# Substitutions in a minibinder against a Bro-N domain-containing protein

The target was a Bro-N domain-containing protein from unclassified Okeania.

Target sequence: MENLMSLELIEYQDREWYKAKDIIKLLSLSENNVSNILGKYIPEKYKVLYHNGTVEFWVLDKLGIGYLLLESLAEVAINIKTQLIYETIPFIIVDDFYELGVNLPEFDGNTWYKAKGCIEKLDYAVNNVTNIVSRYVETENKQKYFDGNKEYWLLNQIGLAKLILQSKSAYSIKVKDNLCQNYIPELIENVLL

Starting binder: MPKATTPREIHRAYVRVKRTGDPDDLAQLEADIEEVLGEVDPEKRPGLAAKLRKMLAYVRAAR

The predicted pose of the binder on its target:
């Protein structure tokens, strides 16, 4: 995608910005609701209303692009989110969910976690574990497990990564901030070049 | 296969080796996991250490 490299950089308040409408168009988001989209998805520090006395429009920086990218269904966004789900998020969160890990008799290349604890940490309704797992987690990323006494849901690191991206919890915001600050800019450069 | 020096690179190499089964790549990956695991503090990063140990066990069994 030459699109990001071809977009006009706008210098404003000693920072470099992109016109928000250009980014929304690039990511195939709705151009009719620019202000609402930015308000819903982008923290204040990554966006500003540009004003030069004649023209007024929203601008956002590279970190703001990352936040919009997480909400986009454009092909480039899906490719980057696939890398985040399969590689990046599983490693970022591995210590945070360690206590929820379950050791299965055979290692299948996955790390399996107790779904109820994961859902609770992500502020989903814990009385709806089966519903949430059914709605958001594919069959290959979940399983029912019987420990000899009780049956409960497990999800693997891929299913957990997808739940994190869907969540609006404080924990998932922390993860998304980290992704946008430390990982997505590099991935954009590698994929788009 | 290039040397993997980070946990992310090890996981990427692990996924590839599971698909291909190349014995030279398995040997390289085993050495890379051992080196990276030796750099990890298991008290500060218990989840990462556990994940690396599981991958190492798989690679050793596959050889």
């Amino acid at each position: 995608m030459e699109n990001l490299m071809s977009l006009e950089l706008i210098e404003y308040q000693d920072r470099e910005w992109y016109k928000a409408k250009d980014i929304i168009k690039l990511l195939s988001l709705s151009e009719n609701n620019v202000s609402n989209i930015l308000g819903k998805y982008i923290p204040e520090k990554y966006k500003v209303l540009y004003h030069n006395g004649t023209v007024e429009f929203w601008v956002l920086d590279k970190l703001g692009i990352g936040y919009l990218l997480l909400e986009s269904l454009a092909e480039v966004a899906i490719n980057i989110k696939t890398q985040l789900i399969y590689e990046t998020i599983p490693f970022i969160i591995v210590d945070d969910f360690y206590e929820l890990g379950v050791n299965l008799p055979e290692f299948d290349g996955n790390t399996w976690y107790k779904a109820k604890g994961c859902i609770e940490k992500l502020d989903y309704a814990v009385n709806n574990v089966t519903n949430i797992v059914s709605r958001y987690v594919e069959t290959e990323n979940k399983q029912k497990y019987f420990d000899g006494n009780k049956e409960y849901w497990l999800l693997n690191q891929i299913g957990l990564a997808k739940l994190i991206l869907q969540s609006k919890s404080a924990y998932s915001i922390k993860v998304k901030d980290n992704l946008c600050q430390n990982y997505i800019p590099e991935l954009i450069e590698n994929v788009l070049l | 296969m290039p040397k993997a020096t980070t946990p992310r690179e090890i996981h990427r190499a692990y996924v590839r080796v599971k698909r291909t089964g190349d014995p030279d790549d398995l040997a390289q990956l085993e050495a890379d996991i051992e080196e990276v695991l030796g750099e990890v503090d298991p008290e500060k990063r218990p989840g990462l250490a556990a994940k690396l140990r599981k991958m190492l066990a798989y690679v050793r069994a596959a050889r």

All structures and outcomes here were computed, and none was measured.

## 1. p.Lys54Gln

Lys54, in the binder's third helix, hydrogen-bonded to target Asn103 and lay against Phe107. With glutamine there, predicted binding was much stronger, and the variant became the running best.

Gln54 only grazed target Phe107 and Thr111, but the binder shifted. Its Arg12 traded a salt bridge with target Glu87 for one with Glu186, and its Val15 settled against Glu87. The shorter, neutral side chain may have allowed a better overall fit.

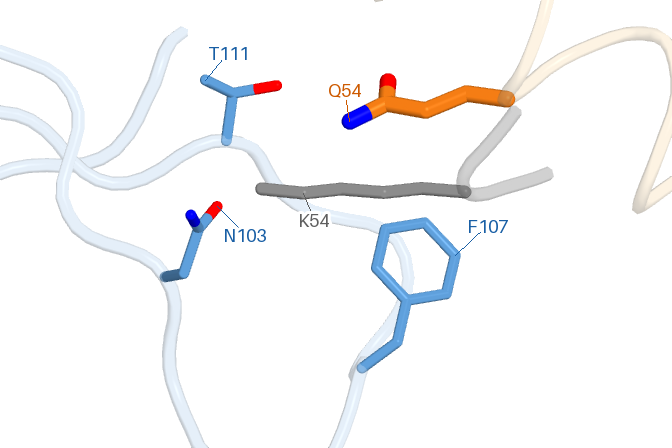
Binder p.Lys54Gln beside target Asn103, Phe107 and Thr111, with the old side chain gray, the new one orange and target residues blue. The close-ups each come from a single predicted structure, whose polar contacts are dashed; the text counts only contacts that most of the models share.

## 2. p.Val15Asn

Val15, in the binder's first helix, rested on target Glu87. The asparagine variant was expected to be a far weaker binder and was dropped.

No reliable bound arrangement emerged. A polar amide may have been a poor replacement for a nonpolar group lying along the glutamate's carbon chain.

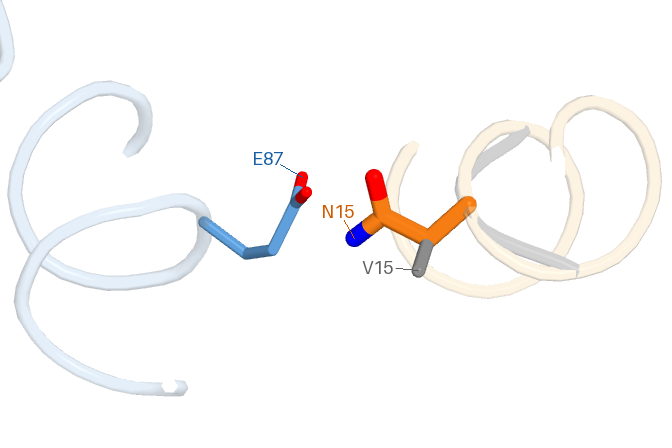
Binder p.Val15Asn overlaid on the earlier pose, with target Glu87.

## 3. p.Val15Arg/p.Gly47Ala

Besides replacing Val15 at target Glu87, this variant changed Gly47, whose backbone in the binder's third helix hydrogen-bonded to target Asp95. The pair was predicted to be very harmful, and neither substitution was kept.

The binder could not be placed with confidence. A bulky arginine, a methyl group crowding Asp95, or both could have been responsible.

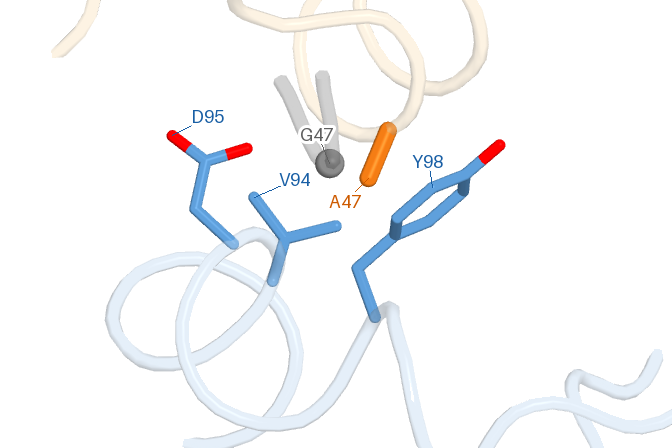
Binder p.Gly47Ala with target Val94, Asp95 and Tyr98.

## 4. p.Lys51Phe

Binder Lys51, in the third helix, lay against target Val94. Predicted affinity was higher with phenylalanine, making this the running best.

Phe51 contacted both Phe91 and Val94 of the target, a hydrophobic patch that probably suited a ring better than a charged chain. Binder Tyr14 and Lys18 also gained hydrogen bonds to the backbone of target Gly109, although the salt bridge from binder Arg12 to Glu186 disappeared.

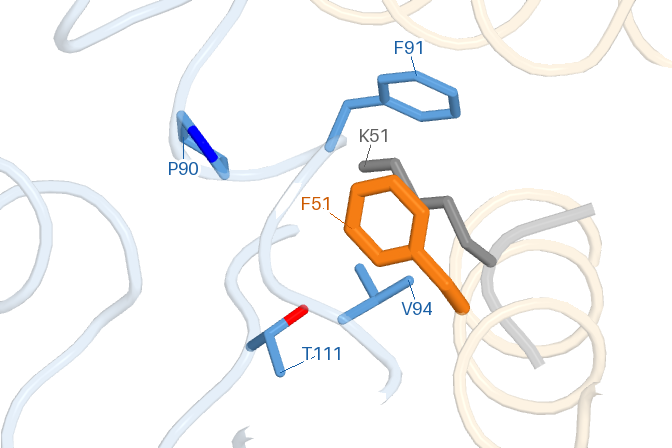
Binder p.Lys51Phe among target Pro90, Phe91, Val94 and Thr111.

## 5. p.Arg8Ala/p.Pro46Glu

Arg8, in the binder's first helix, packed against target Phe91 and Tyr183 and formed a salt bridge with Glu186. Binder Pro46, early in the third helix, rested on target Tyr98. The variant was predicted to bind much more weakly and was discarded.

The binder shifted. Ala8 touched target Glu87 and Phe91 but reached neither Tyr183 nor Glu186, while Glu46 stayed on Tyr98 and made a backbone hydrogen bond to Asp95. Losing the arginine plausibly contributed, though the two effects could not be separated.

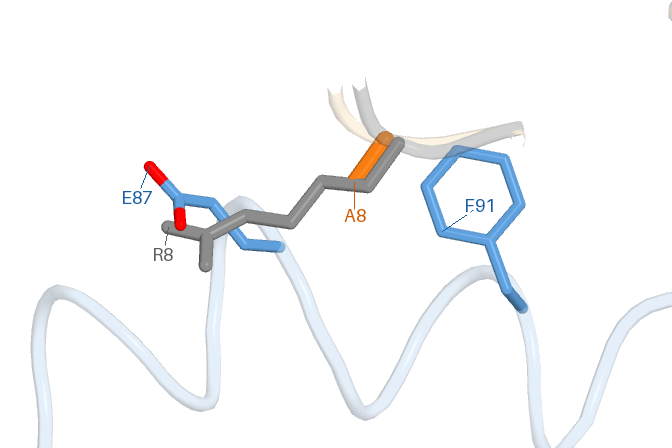
Binder p.Arg8Ala with target Glu87 and Phe91, the old binder overlaid on the new pose.

## 6. p.Gly47Glu

Here binder Gly47, with its backbone bond to target Asp95, was changed alone. Predicted binding was far weaker, so glycine stayed.

There was no dependable model of the complex. Glutamate probably brought both bulk and a repelling charge too close to Asp95.

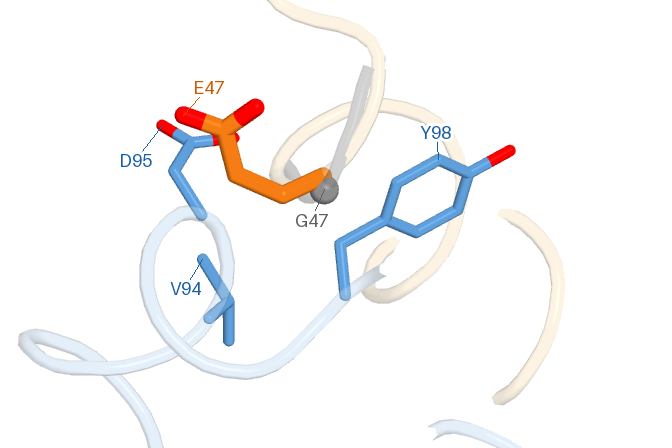
Binder p.Gly47Glu overlaid on the earlier pose, with target Val94, Asp95 and Tyr98.

## 7. p.Gly47Asp

A shorter acid replaced the same binder glycine facing target Asp95. This substitution was predicted to be very harmful and was not retained.

Again the binder found no convincing position. Shortening the chain did not help, suggesting that the site tolerated little bulk, little negative charge, or both.

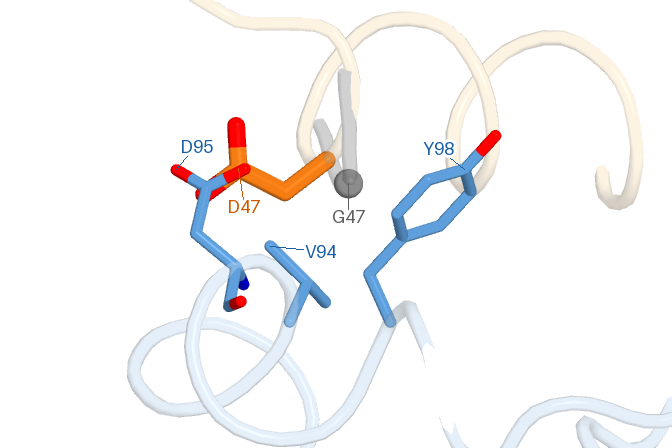
Binder p.Gly47Asp overlaid on the earlier pose, with target Val94, Asp95 and Tyr98.

## 8. p.Arg8Ile

Binder Arg8, which spanned target Phe91, Tyr183 and Glu186, became isoleucine. Predicted affinity was lower, and the running best stood.

Ile8 kept only the Phe91 contact. Like alanine, it apparently lacked the reach and charge to engage the other two residues.

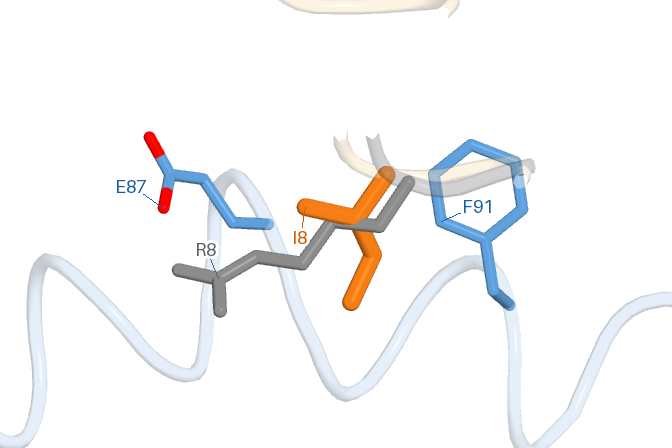
Binder p.Arg8Ile with target Glu87 and Phe91, the old binder overlaid on the new pose.

## 9. p.Phe51Met

Binder Phe51 sat against target Phe91 and Val94. The methionine variant was expected to be a much weaker binder and was set aside.

Met51 retained both contacts and also reached target Pro90 and Gln157, while binder Leu48 moved from Val94 to Phe91. The wider reach did not explain the result. Since lysine also fared worse than phenylalanine, the patch may have preferred a rigid ring to a flexible chain.

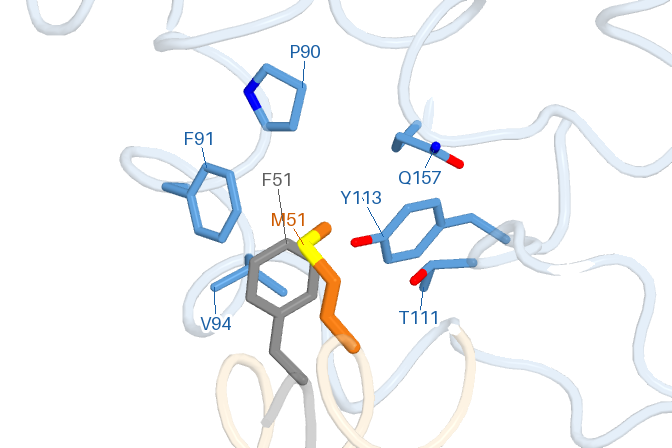
Binder p.Phe51Met with target Pro90, Phe91, Val94 and Gln157.

## 10. p.Gln54Asn/p.Ala57Ile

In the running best, binder Gln54 hydrogen-bonded to target Thr111, and Ala57, a helical turn away, packed against target Phe107. The double variant was predicted to bind more weakly, so both original residues remained.

Asn54 lay on Phe107 without the Thr111 bond, and Ile57 only brushed the ring. The amide may have been too short or the isoleucine ill-fitting, but neither was tested alone.

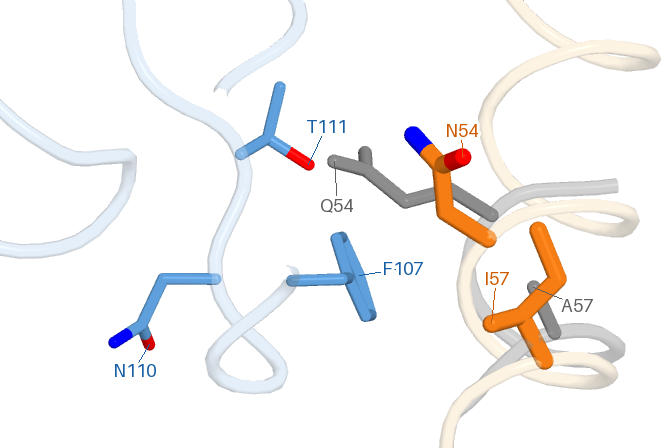
Binder p.Gln54Asn/p.Ala57Ile beside target Phe107, Asn110 and Thr111.

## 11. p.Pro7Leu

Pro7, early in the binder's first helix, rested on target Phe91. Leucine was predicted to be very harmful there and was rejected.

Leu7 made little contact with Phe91, and binder Lys18 and Tyr58 lost their contacts with target Gly109 and Asp108, respectively. Proline's compact ring may have helped seat the whole helix.

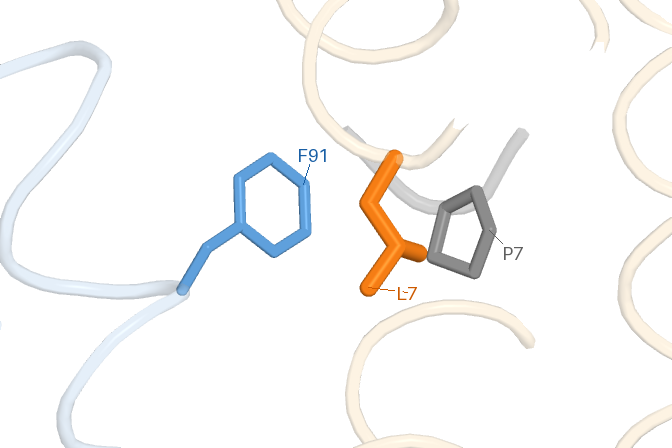
Binder p.Pro7Leu beside target Phe91.

## 12. p.Gly47Arg/p.Leu48Phe

Binder Gly47 and Leu48 both made backbone hydrogen bonds to target Asp95, and Leu48 also packed against Val94. Predicted binding was about unchanged, and the running best was retained.

The binder adopted a different pose, with Arg47 against target Gln83 and Phe48 making no consistent target contact. The tie therefore did not show that the original interface could accommodate either residue.

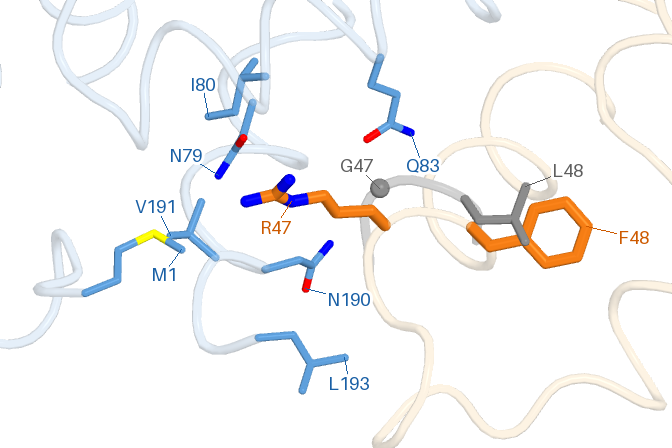
Binder p.Gly47Arg/p.Leu48Phe with target Asn79, Ile80 and Gln83, the old binder overlaid on the new pose.

## 13. p.Gly47Arg/p.Gln54Arg

Arginines replaced binder Gly47 and Gln54, the hydrogen-bond partners of target Asp95 and Thr111. Predicted affinity was far lower, and neither was carried forward.

No trustworthy pose resulted. Either could have been responsible, since no replacement of Gly47 had clearly preserved the original pose, and another long cation, lysine, had fared poorly at position 54.

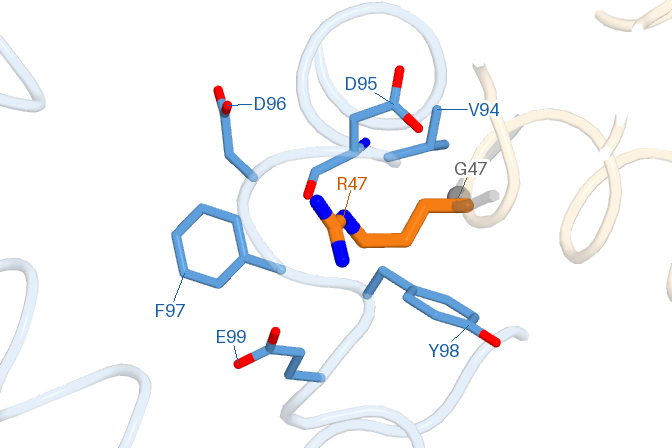
Binder p.Gly47Arg overlaid on the earlier pose, with target Val94, Asp95 and Tyr98.

## 14. p.Gln54Gly

This substitution removed the binder side chain that bonded to target Thr111. The variant was predicted to bind far more weakly, so Gln54 stayed.

Gly54 scarcely reached target Gly109, and binder Lys18 and Leu48 lost their contacts with target Gly109 and Val94, respectively. Glycine offered no side-chain hydrogen bond and may also have loosened the helix.

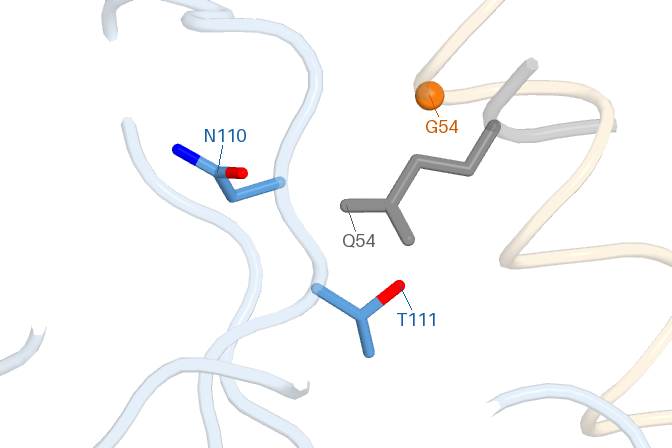
Binder p.Gln54Gly near target Asn110 and Thr111.

## 15. p.Val15Ile/p.Glu43Ala

Binder Val15 now only skimmed target Tyr86 and Glu87, while Glu43, in a binder loop, had no persistent target contact. The pair was predicted to be helpful, and the variant became the running best.

Ile15 packed against target Glu87, as did binder Arg12, while Ala43 still made no steady contact. The extra carbon may have filled a gap, or removing a negative charge may have suited this acidic surface. Neither substitution was tested separately.

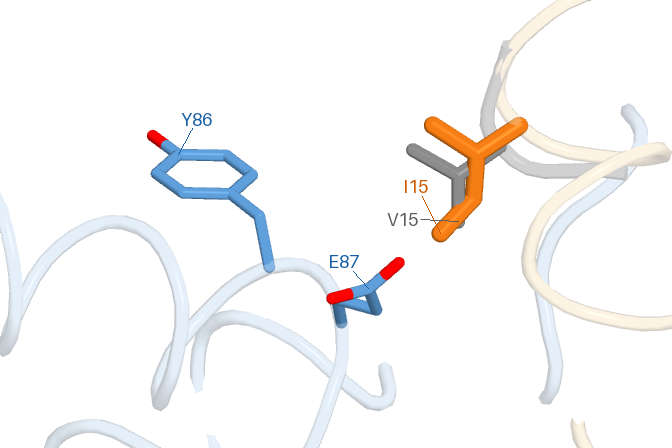
Binder p.Val15Ile beside target Tyr86 and Glu87.

## 16. p.Leu48Asn

Binder Leu48 lay on target Val94, with its backbone bonded to Asp95. Predicted binding was much weaker with asparagine, so leucine remained.

Asn48 added a hydrogen bond to Asp95 but gave up Val94. Binder Arg8 also lost its salt bridge to target Glu186, and binder Tyr14 its bond to Gly109. The new polar contact apparently could not replace the hydrophobic packing.

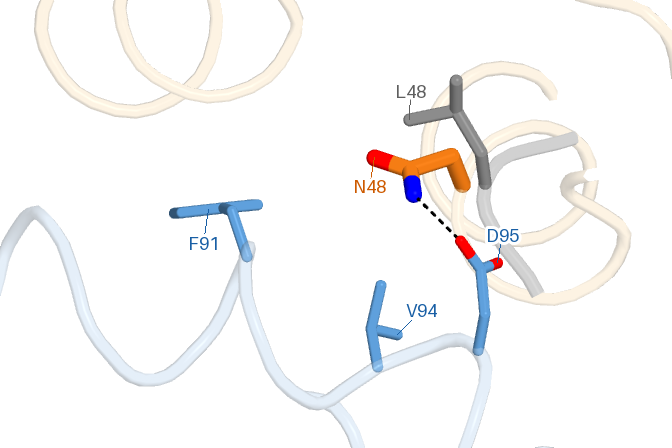
Binder p.Leu48Asn with target Phe91, Val94 and Asp95.

## The final design and what the target favored

The best design came from variant 15 and carried p.Val15Ile/p.Glu43Ala/p.Lys51Phe/p.Gln54Gln's parent substitution, p.Lys54Gln, for four changes from the start at positions 15, 43, 51 and 54. It was expected to be a far stronger binder than the starting design, and its interface was modelled with confidence.

Final binder: MPKATTPREIHRAYIRVKRTGDPDDLAQLEADIEEVLGEVDPAKRPGLAAFLRQMLAYVRAAR

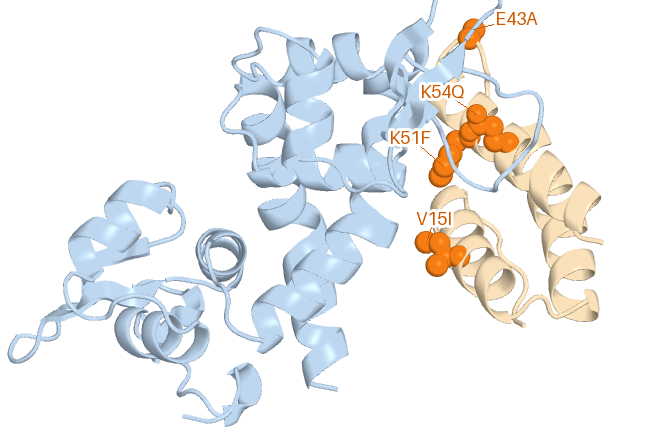
The final complex, with the target pale blue, the binder pale orange and side chains differing from the start as orange spheres.

The predictions favored nonpolar cover for target Phe91 and Val94, supplied by a compact proline at binder position 7, leucine at 48 and an aromatic ring at 51. Around this patch they favored a long, positive arginine at 8, reaching target Tyr183 and Glu186, and a nonpolar residue at 15 against Glu87. Binder Arg12 and Arg45 formed salt bridges with target Glu87 and Asp95 but were never varied.

Glycine was preferred at binder position 47, where the backbone met target Asp95. At the target's Phe107–Thr111 loop, a neutral glutamine at 54 did best, accompanied by contacts from binder Tyr14, Lys18, Ala57 and Tyr58.

The predictions argued against side chains at 47, especially acids, against asparagine at 15 or 48, and against flexible chains at 51. They also disfavored leucine at 7, shortening Arg8, and lysine or glycine at 54.